Sequence variants of a minibinder against a peptidase M15B domain-containing protein

The target is a peptidase M15B domain-containing protein from Bacteroidota.

Target sequence: MKNLGILILFFAFWNPLGAQVYTIDSALVNKAEFDTIQKKYLLGKFNPAAEKDFSLISSKYTLKIGIYLRTDVYNAFIAMRDSALKDGITLTIVSATRTFEHQKMIWENKWNGRQYVGGKLLNTAYPDEVERAKVILKYSSMPGTSRHHWGADIDFNSVDPAYFKTATGIKVLQWLETHAAHFGFCRPYTPFGESRKTGFQPEEWHWSYVPVAYKFQQSYQKQINNLDIEGFDGDETVFSVRVIENYVLGVDSVCWK

Starting binder sequence: MSEEEDARLRDQLIKLLKSLINYLGQLIEEYKKAGGETAERLAIQITSVIQKIIATLQALAAV

A model of the two together, with the target as the first chain:
């Protein structure tokens, strides 16, 4: 029987039949074809320095040593940065690609009380492990669930919210909100509202290159489930917080378009 | 393995088991409401969670 899903007009998913112009497409996609992105790249289990599709970020753009972006993302950033500079806005990279092991170190330092979070040692302050996980998840990803693993996400200028309340930071954020989309960048962690109902707390500094990140997010959703998120202290909390549904997919709808 | 290490491992496996059982229940409720591709994906996930529960129980029995 011929499928009408080519045209995206919709009466039903076969209920009772109806026009199916729409998304027929996703129903016709072979899972094997969609799985071209290997799980290791979705989970950050690779070395960016060894990957041909990654570029080392020049010291012209960052104070960090040995950080990488996918080459397409890096080129788009350079174009955006050059445009911002003409408007008197300086964009610097303070975070880029993160590996699974780097994110694991960040998570476990907080989980085990090796680092203060909000003036507290979390292993002592939150003996309930699900609540401890939720506190960390306000601003930090579990290993294997960070968009930074994909090599398409950048933190600009400062990860301190106070910076974005200064005169300079306000101008930077206003510039990004006005112009970043022209260069292919969106803000995944906007204020909670109709366009984003779950996920991390708002992050003014975090911007995502949609042409790359969209494909990774689609592939992640199809290939990765909560059982795949393991190998760090507190990983049993993955199931209680539903980390994929609520955090990986808890991004602004503007990043899906 | 010391008795303390065995007790810690057993406690970790029990936490995991409880989390998996709760997650399985959530997936089953979603499956009851789902259709089409979503239902097929959930059935695969439910199967995988059940297999993980069995493996966790086998690990507990070995401790």
């Amino acid at each position: 029987m011929k499928n009408l899903g080519i045209l995206i007009l919709f009466f039903a998913f076969w209920n009772p039949l109806g026009a199916q112009v729409y998304t027929i497409d996703s129903a016709l996609v072979n899972k094997a074809e969609f799985d071209t992105i290997q799980k290791k790249y979705l989970l950050g289990k690779f070395n960016p320095a060894a990957e041909k599709d990654f570029s080392l970020i020049s010291s012209k753009y960052t104070l960090k040593i040995g950080i990488y972006l996918r080459t397409d993302v890096y080129n788009a950033f350079i174009a955006m940065r050059d445009s911002a500079l003409k408007d008197g806005i300086t964009l610097t990279i303070v975070s880029a690609t993160r590996t699974f092991e780097h994110q694991k170190m960040i998570w476990e330092n907080k989980w085990n009380g090796r680092q203060y979070v909000g003036g507290k040692l979390l292993n002592t302050a939150y003996p309930d492990e699900v609540e401890r996980a939720k506190v960390i998840l306000k601003y930090s990803s579990m290993p294997g669930t960070s968009r930074h693993h994909w090599g398409a996400d950048i933190d600009f200028n400062s990860v301190d919210p106070a910076y974005f309340k200064t005169a300079t930071g306000i101008k930077v954020l206003q510039w990004l909100e006005t112009h970043a989309a022209h260069f292919g960048f969106c803000r995944p962690y906007t204020p909670f509202g109709e366009s984003r109902k779950t996920g991390f707390q708002p992050e003014e500094w975090h911007w995502s290159y949609v042409p790359v990140a969209y494909k990774f997010q689609q592939s992640y959703q199809k290939q990765i489930n909560n059982l795949d998120i393991e190998g760090f202290d507190g990983d049993e909390t993955v199931f209680s917080v539903r980390v994929i549904e609520n955090y990986v997919l808890g991004v602004d709808s503007v990043c899906w378009k | 393995m010391s008795e303390e290490e065995d007790a810690r491992l057993r406690d970790q496996l029990i936490k995991l088991l409880k989390s998996l059982i709760n997650y399985l229940g959530q997936l089953i409720e979603e499956y009851k409401k789902a259709g089409g591709e979503t239902a097929e994906r959930l059935a695969i996930q439910i199967t995988s969670v059940i297999q993980k529960i069995i493996a966790t129980l086998q690990a507990l029995a070995a401790v």

All structures and binding effects described here are computed, not measured.

The first mutant, Leu20→Arg/Tyr23→Trp/Glu30→Asp, has a much lower predicted affinity than the starting design. All three positions lie on the binder's first helix. In the starting design, Leu20 and Tyr23 rest against the target's Phe239, Tyr23 also hydrogen-bonds to target Asn226 and lies against target Arg242, and Glu30 forms a salt bridge with that arginine. The mutant cannot be placed reliably on the target. A charge beside the phenylalanine, a larger ring without the hydroxyl and a shorter acid could each do harm, but their effects cannot be separated.

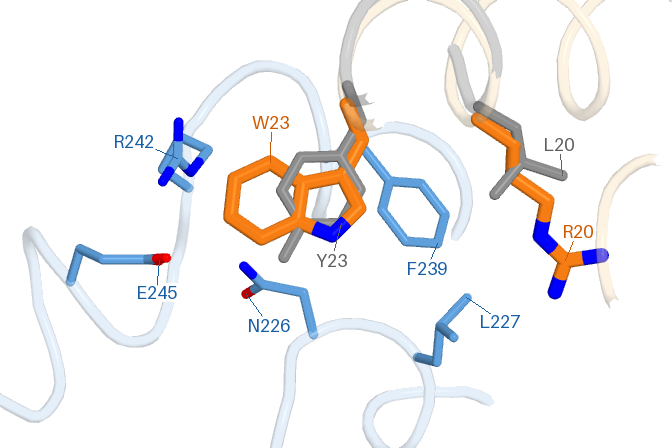
Tyr23→Trp and Leu20→Arg, overlaid on the earlier pose near target Asn226, Phe239 and Arg242, with old side chains in gray, new ones in orange and target residues in blue. Each close-up shows one of several predicted models, with close polar atoms joined by dashes; the discussion ignores those that don't recur across predictions.

With Lys15→Gln, again made in the starting design, the modelled interaction gets much weaker. Lys15, on the first helix, lies against the target's Glu129 and Glu236 and makes a salt bridge with Glu129. Glutamine is polar but shorter and uncharged, and the mutant has no dependable binding pose. The likely inference is that this acidic patch needs a positive partner.

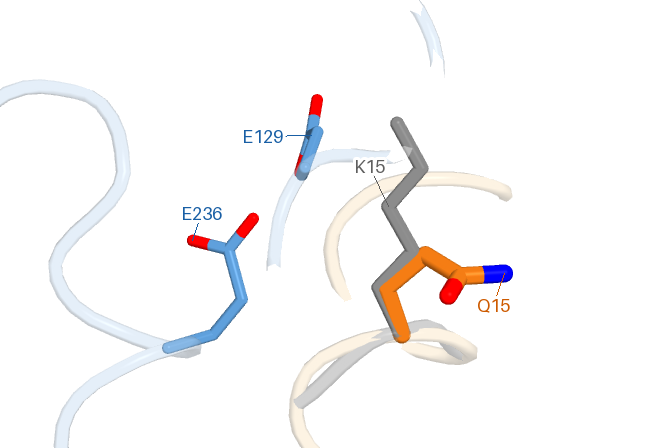
Lys15→Gln, overlaid on the earlier pose beside target Glu129 and Glu236.

Ser48→Gln, on the second helix, is favored by the calculation. The serine only grazes the target's Leu227, whereas the glutamine makes a hydrogen bond to Asn225 in a target loop. Its greater length probably brings the amide within reach of a partner too distant for serine. This mutant becomes the best design so far.

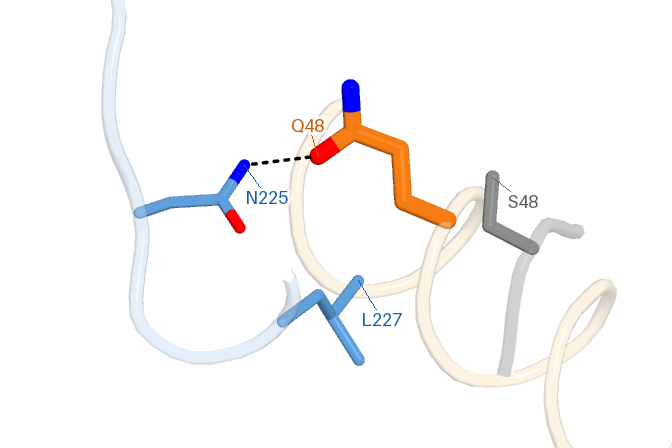
Ser48→Gln with target Asn225 and Leu227.

Predicted affinity falls sharply when Leu16→His/Tyr23→His/Leu27→Tyr is added to that design. Beforehand, binder Leu16 lightly touches target Glu236 and Phe239, binder Leu27 brushes target Arg242, and Tyr23 holds its hydrogen bond and ring contacts. Afterwards, the position of the binder is uncertain. Histidine may be too polar to cover the phenylalanine well, and it lacks the reach of tyrosine, although the added bulk at position 27 could also contribute. None of these changes is kept.

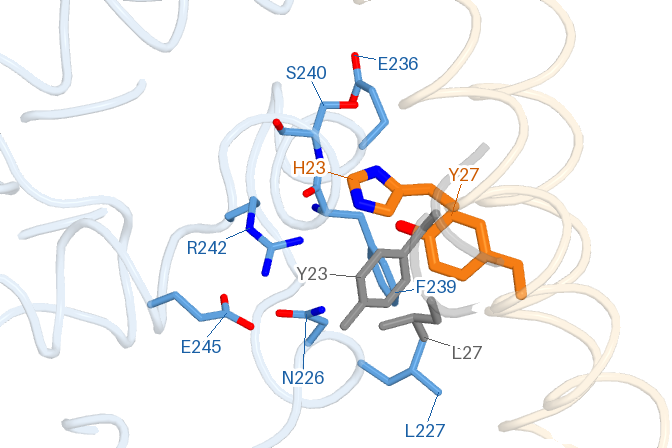
Tyr23→His and Leu27→Tyr, with target residues including Asn226, Phe239 and Arg242.

The calculation strongly disfavors Lys15→His/Asn22→Ser/Gln48→Val. Histidine, mostly uncharged at neutral pH, replaces the lysine paired with target Glu129, and the valine side chain cannot reproduce the hydrogen bond to target Asn225. Binder Asn22 has no stable contact to lose. No reliable complex emerges, so the mutant is set aside. The result agrees with the earlier loss of charge at position 15, but does not isolate it.

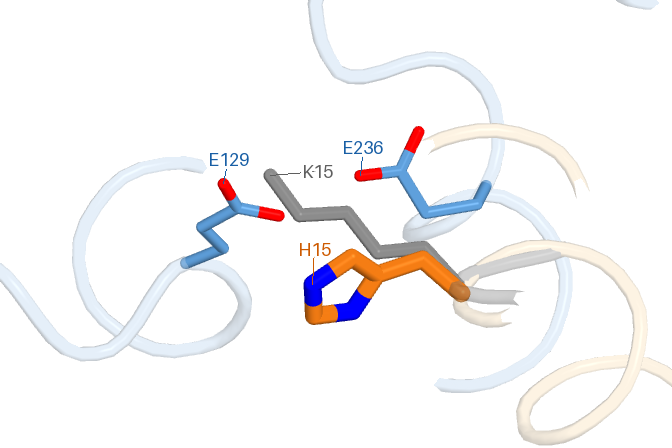
Lys15→His, superimposed on the earlier pose with target Glu129 and Glu236.

Gln12→Tyr makes the modelled interaction much stronger. The glutamine, on the first helix, has no lasting contact with the target. The tyrosine hydrogen-bonds to target Asp235 and lies against both Asp235 and Glu236, while binder Leu16 now also settles against Glu236. Tyrosine seems to suit this site because its ring offers a broad surface and its hydroxyl can donate a hydrogen bond, extending the interface along the helix. The best design so far now carries Tyr12 and Gln48.

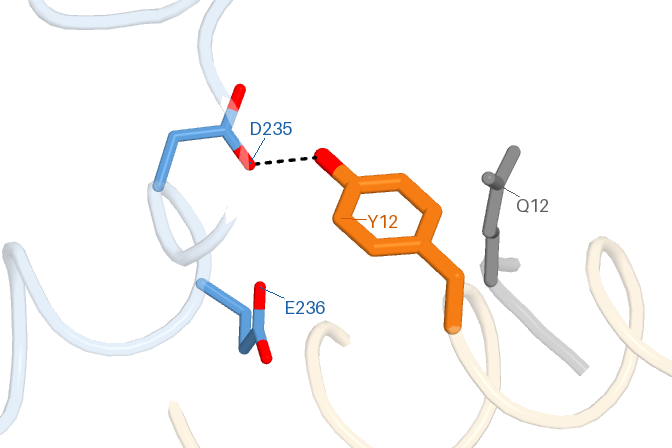
Gln12→Tyr with target Asp235 and Glu236.

Against this new reference, Glu30→Phe brings a large fall in predicted affinity. The phenylalanine still meets the target's Arg242, but simple packing replaces the salt bridge. Aromatic rings can interact well with arginine, yet here that appears to be a poor substitute for an opposite charge. Glu30 is retained.

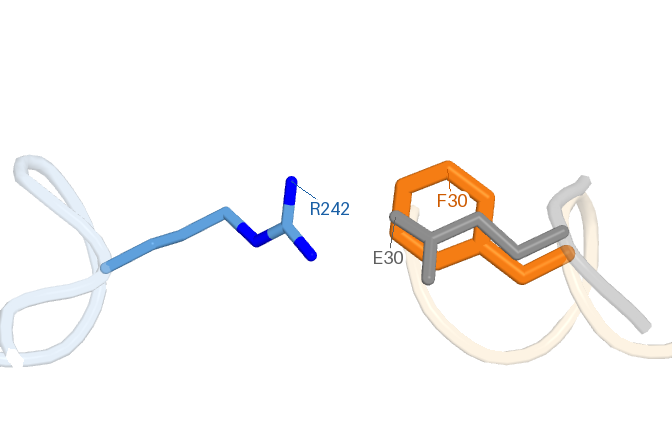
Glu30→Phe beside target Arg242.

Predicted affinity rises with Ser19→Ala. The serine, in the first helix, hydrogen-bonds to the backbone of target Glu236 and touches target Phe239, while the alanine keeps only the contact with Phe239. Alanine favors helices and is easier to bury beside an aromatic ring, which may outweigh the lost bond. A hydroxyl must give up water to enter an interface, so its hydrogen bond is not always a net gain. Ala19 joins the best design so far.

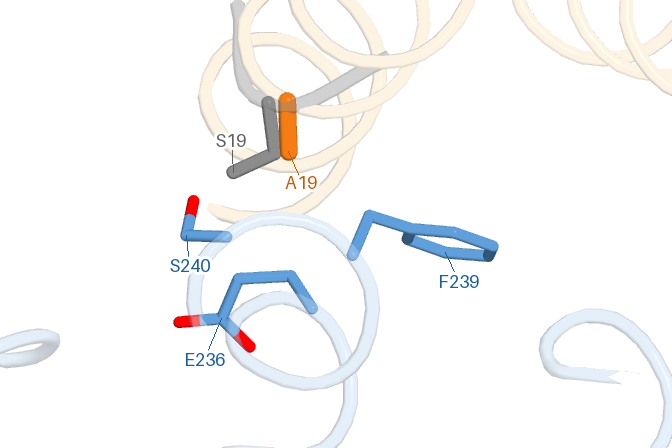
Ser19→Ala with target Glu236, Phe239 and Ser240.

Leu16→Val/Ala19→Leu/Tyr23→Pro weakens the modelled interaction and is not carried forward. The binder shifts on the target. Val16 keeps the leucine's contact with target Glu236 but loses Phe239, and Leu19 leaves Phe239 for Glu236 and gains a backbone hydrogen bond with target Ser240. Pro23 touches Phe239 and Ser240, without the tyrosine's links to target Asn226 and Arg242.

The rearrangement reaches unchanged residues too. Binder Tyr12 leaves target Asp235 and hydrogen-bonds to Glu236, binder Lys15 no longer rests on Glu236, and binder Gln48 gains packing against target Asn225 and a hydrogen bond to the Asn226 backbone. Extra bulk at position 19 and a helix-distorting proline are plausible causes of the shift, and the new contacts apparently fail to repay those lost.

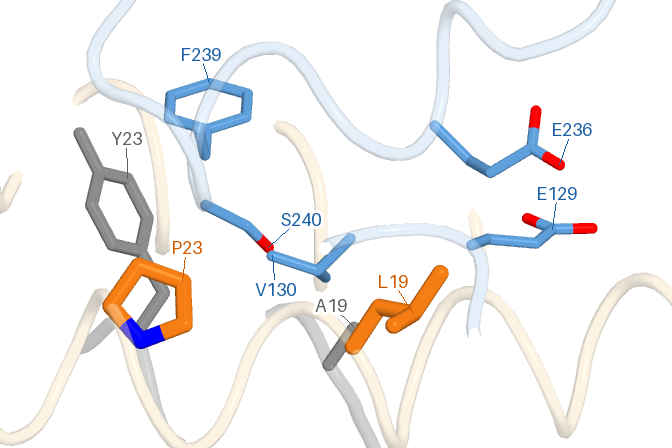
Tyr23→Pro and Ala19→Leu, with the old binder overlaid on the new pose near target Glu236, Phe239 and Ser240.

For Leu16→Phe/Tyr23→Thr/Lys52→Gln, predicted affinity drops steeply. In the best design so far, Leu16 fits against target Glu236 and Phe239, Tyr23 spans target Asn226, Phe239 and Arg242, and Lys52, on the second helix, leans on target Leu227. The mutant yields no trustworthy pose to compare with this. Threonine is probably too short to do the work of tyrosine, though the other changes may share the blame, and all three are discarded.

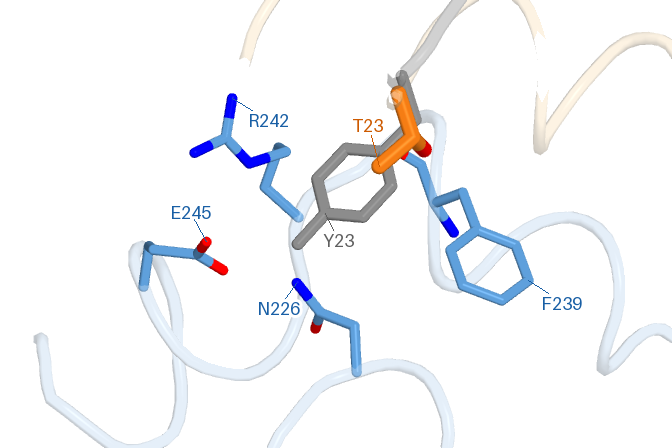
Tyr23→Thr, overlaid on the earlier pose with target Asn226, Phe239, Arg242 and Glu245.

Leu57→Ile leaves the modelled interaction essentially unchanged. Neither side chain makes a persistent contact with the target from this position on the second helix, which fits a neutral exchange between similar hydrophobic residues. The design keeps Leu57.

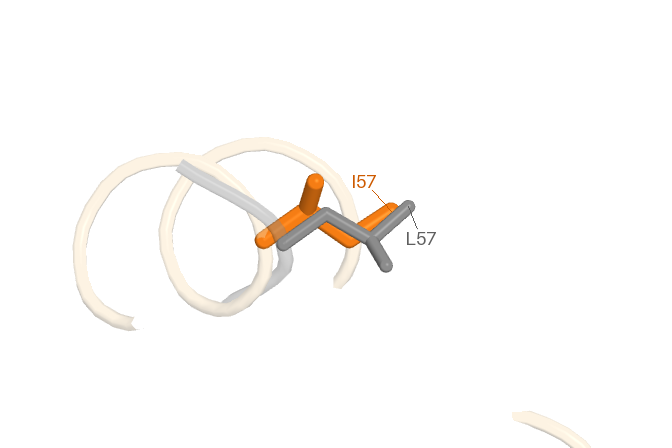
Leu57→Ile, with no target residue close enough to be drawn.

Tyr12→Arg is disfavored by the calculation. The hydrogen bond to target Asp235 disappears, along with the packing against Asp235 and Glu236, and the arginine finds no stable partner. A positive side chain might seem a natural match for these acids, but the shape and hydroxyl of tyrosine appear to serve better than a charge on a flexible chain. Tyr12 stays.

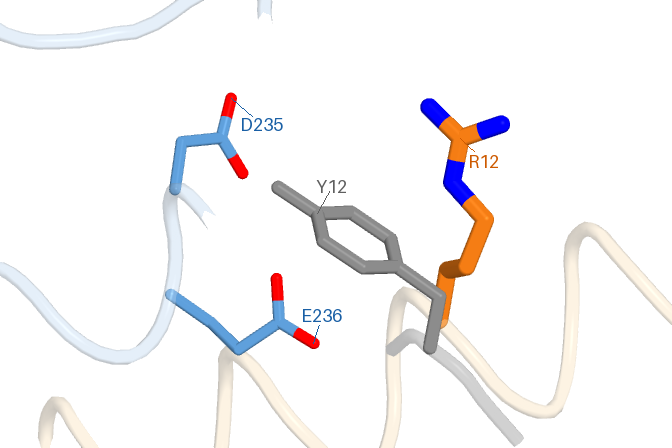
Tyr12→Arg with target Asp235 and Glu236.

Predicted affinity is about the same after Leu9→Thr. This position, early in the first helix, does not consistently engage the target with either residue, so the smaller, more polar side chain has no evident interface role to disturb. The change is not adopted.

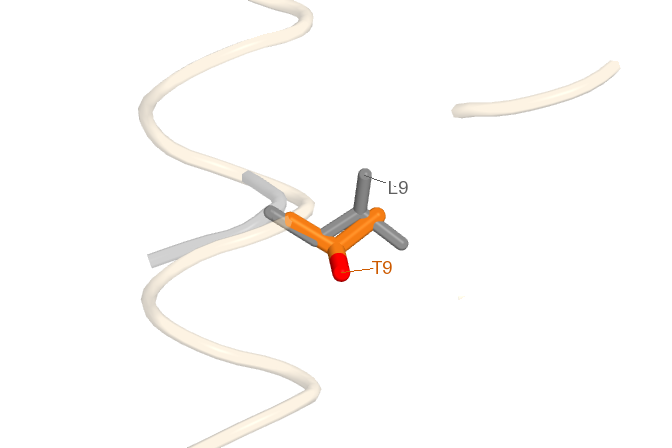
Leu9→Thr, with no target residue near enough to appear.

With Lys15→Pro, the modelled interaction gets weaker. Proline only skims target Glu129 and Glu236, the salt bridge is gone, and binder Ala19 loses its contact with target Phe239. Loss of the charge is again a likely cause, perhaps with local distortion, since proline lacks the backbone hydrogen that helps hold a helix together. The contacts do not explain why the penalty is milder than that of glutamine, which was tested in an earlier design. Lys15 is retained.

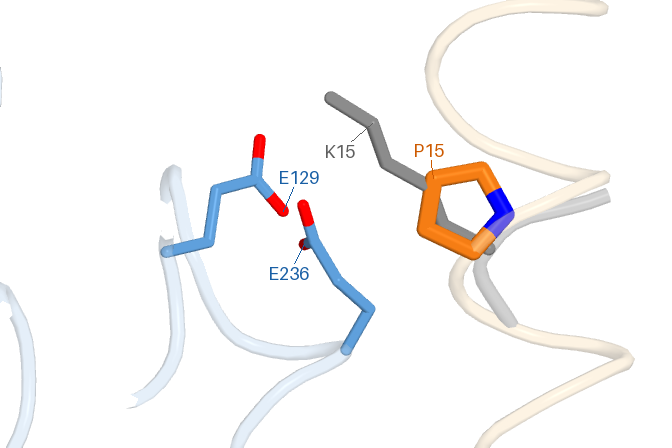
Lys15→Pro with target Glu129 and Glu236.

Lys52→His lowers predicted affinity. Both residues lie against the target's Leu227, so the contacts alone do not account for the difference. The long, flexible hydrocarbon stem of lysine may fit the leucine better than a compact polar ring does. The best design so far keeps its lysine.

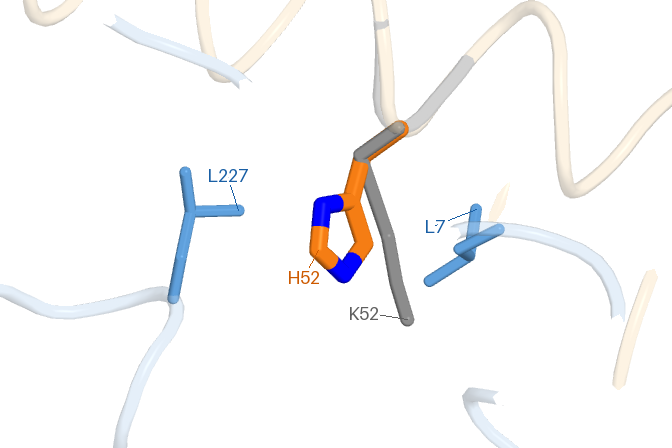
Lys52→His, with the old binder overlaid on the new pose near target Leu7 and Leu227.

The calculation favors Asp6→Lys/Ile14→Gln/Ala55→Ser. Positions 6 and 14 are on the first helix and position 55 is on the second, and none is in sustained contact with the target before or after the change. The gain therefore has no direct explanation at the interface. An effect on overall charge or on the binder's own fold is possible, but no single change can be credited. All three pass into the best design so far.

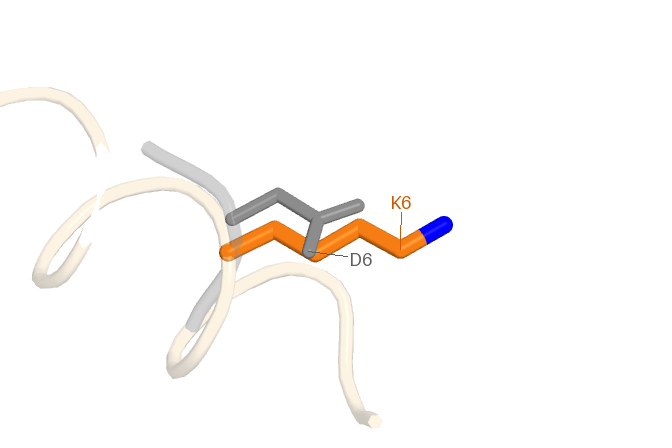
Asp6→Lys, with no target residue within drawing distance.

Tyr12→Thr/Leu16→Val/Gln48→Ile greatly weakens the modelled interaction. It replaces the tyrosine bonded to target Asp235, the leucine against target Glu236 and Phe239, and the glutamine bonded to target Asn225, and no well-defined pose remains. The new side chains are all shorter and branch close to the backbone, which tends to suit helices poorly. Reduced reach and helix stability could both matter, and the mutant is dropped.

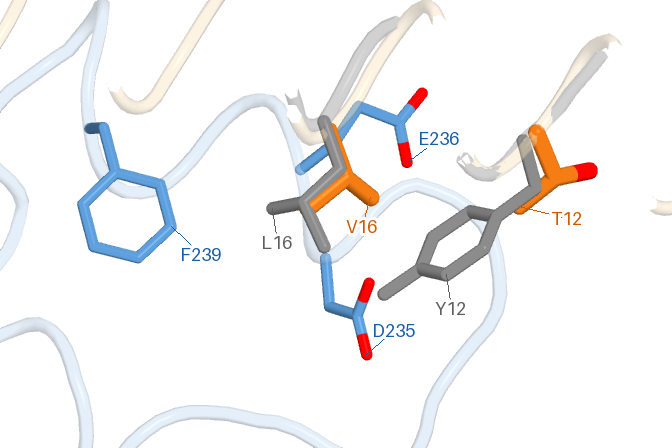
Tyr12→Thr and Leu16→Val, superimposed on the earlier pose with target Asp235, Glu236 and Phe239.

Val49→Arg is strongly disfavored by the calculation. The valine, on the second helix, makes only a glancing contact with target Leu227 in the best design so far, yet with arginine the binder cannot be positioned with any certainty. Losing so light a contact hardly explains the effect. More plausibly, a long, charged side chain cannot be accommodated near the leucine, or disturbs the packing of the binder's helices. Val49 stays.

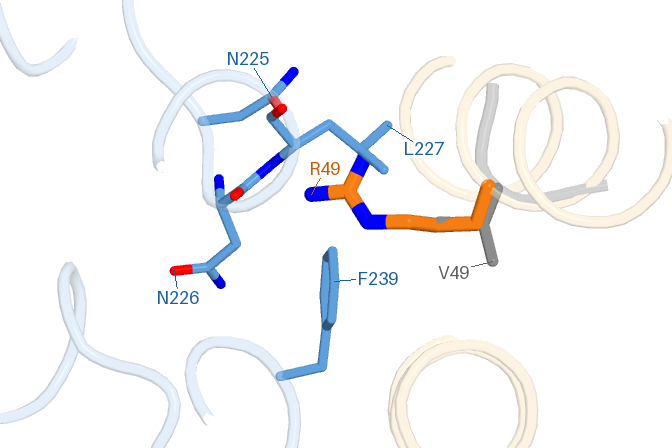
Val49→Arg, overlaid on the earlier pose with target Asn225, Asn226, Leu227 and Phe239.

The best design overall differs from the start by Asp6→Lys/Gln12→Tyr/Ile14→Gln/Ser19→Ala/Ser48→Gln/Ala55→Ser. Its predicted affinity is much higher than that of the starting design, and its interface is modelled with confidence.

Final binder sequence: MSEEEKARLRDYLQKLLKALINYLGQLIEEYKKAGGETAERLAIQITQVIQKIISTLQALAAV

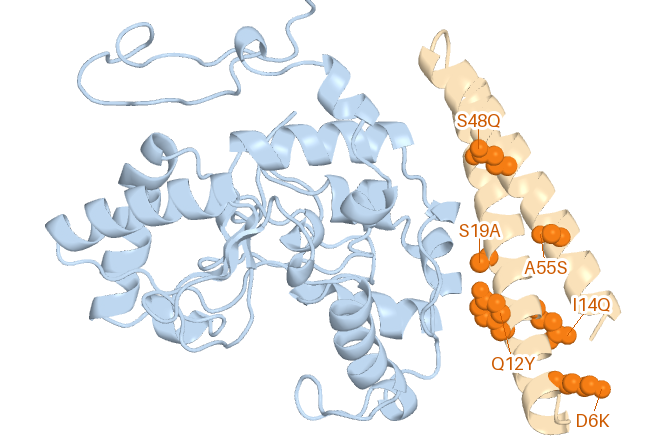
The whole final complex, with the target in pale blue, the binder in pale orange and the side chains that differ from the start as orange spheres.

Against this target, the predictions favor a binder whose first helix offers a nonpolar middle flanked by complementary charges. In the middle, Leu16, Ala19, Leu20 and Tyr23 cover the target's Phe239, and Tyr23 also hydrogen-bonds to target Asn226. Alanine is preferred to serine at position 19, while the case for leucine at 16 and 20 and tyrosine at 23 rests on their contacts and on mutants with several changes. On one side, a positive Lys15 pairs with target Glu129, and Tyr12 brings a ring and a hydrogen-bonding group to target Asp235 and Glu236. On the other, a negative Glu30 and a polar Gln26 hold target Arg242. On the second helix, the calculation favors a glutamine at 48 that reaches target Asn225, with Val49 and Lys52 beside target Leu227.

The predictions argue against removing either salt bridge, exchanging Tyr12 for arginine, placing arginine at 49 or histidine at 52, and introducing proline into the contact face of the first helix. Positions 9 and 57, away from the target, tolerate the changes tried, and Lys6, Gln14 and Ser55 are favored as a group for reasons that the contacts do not reveal.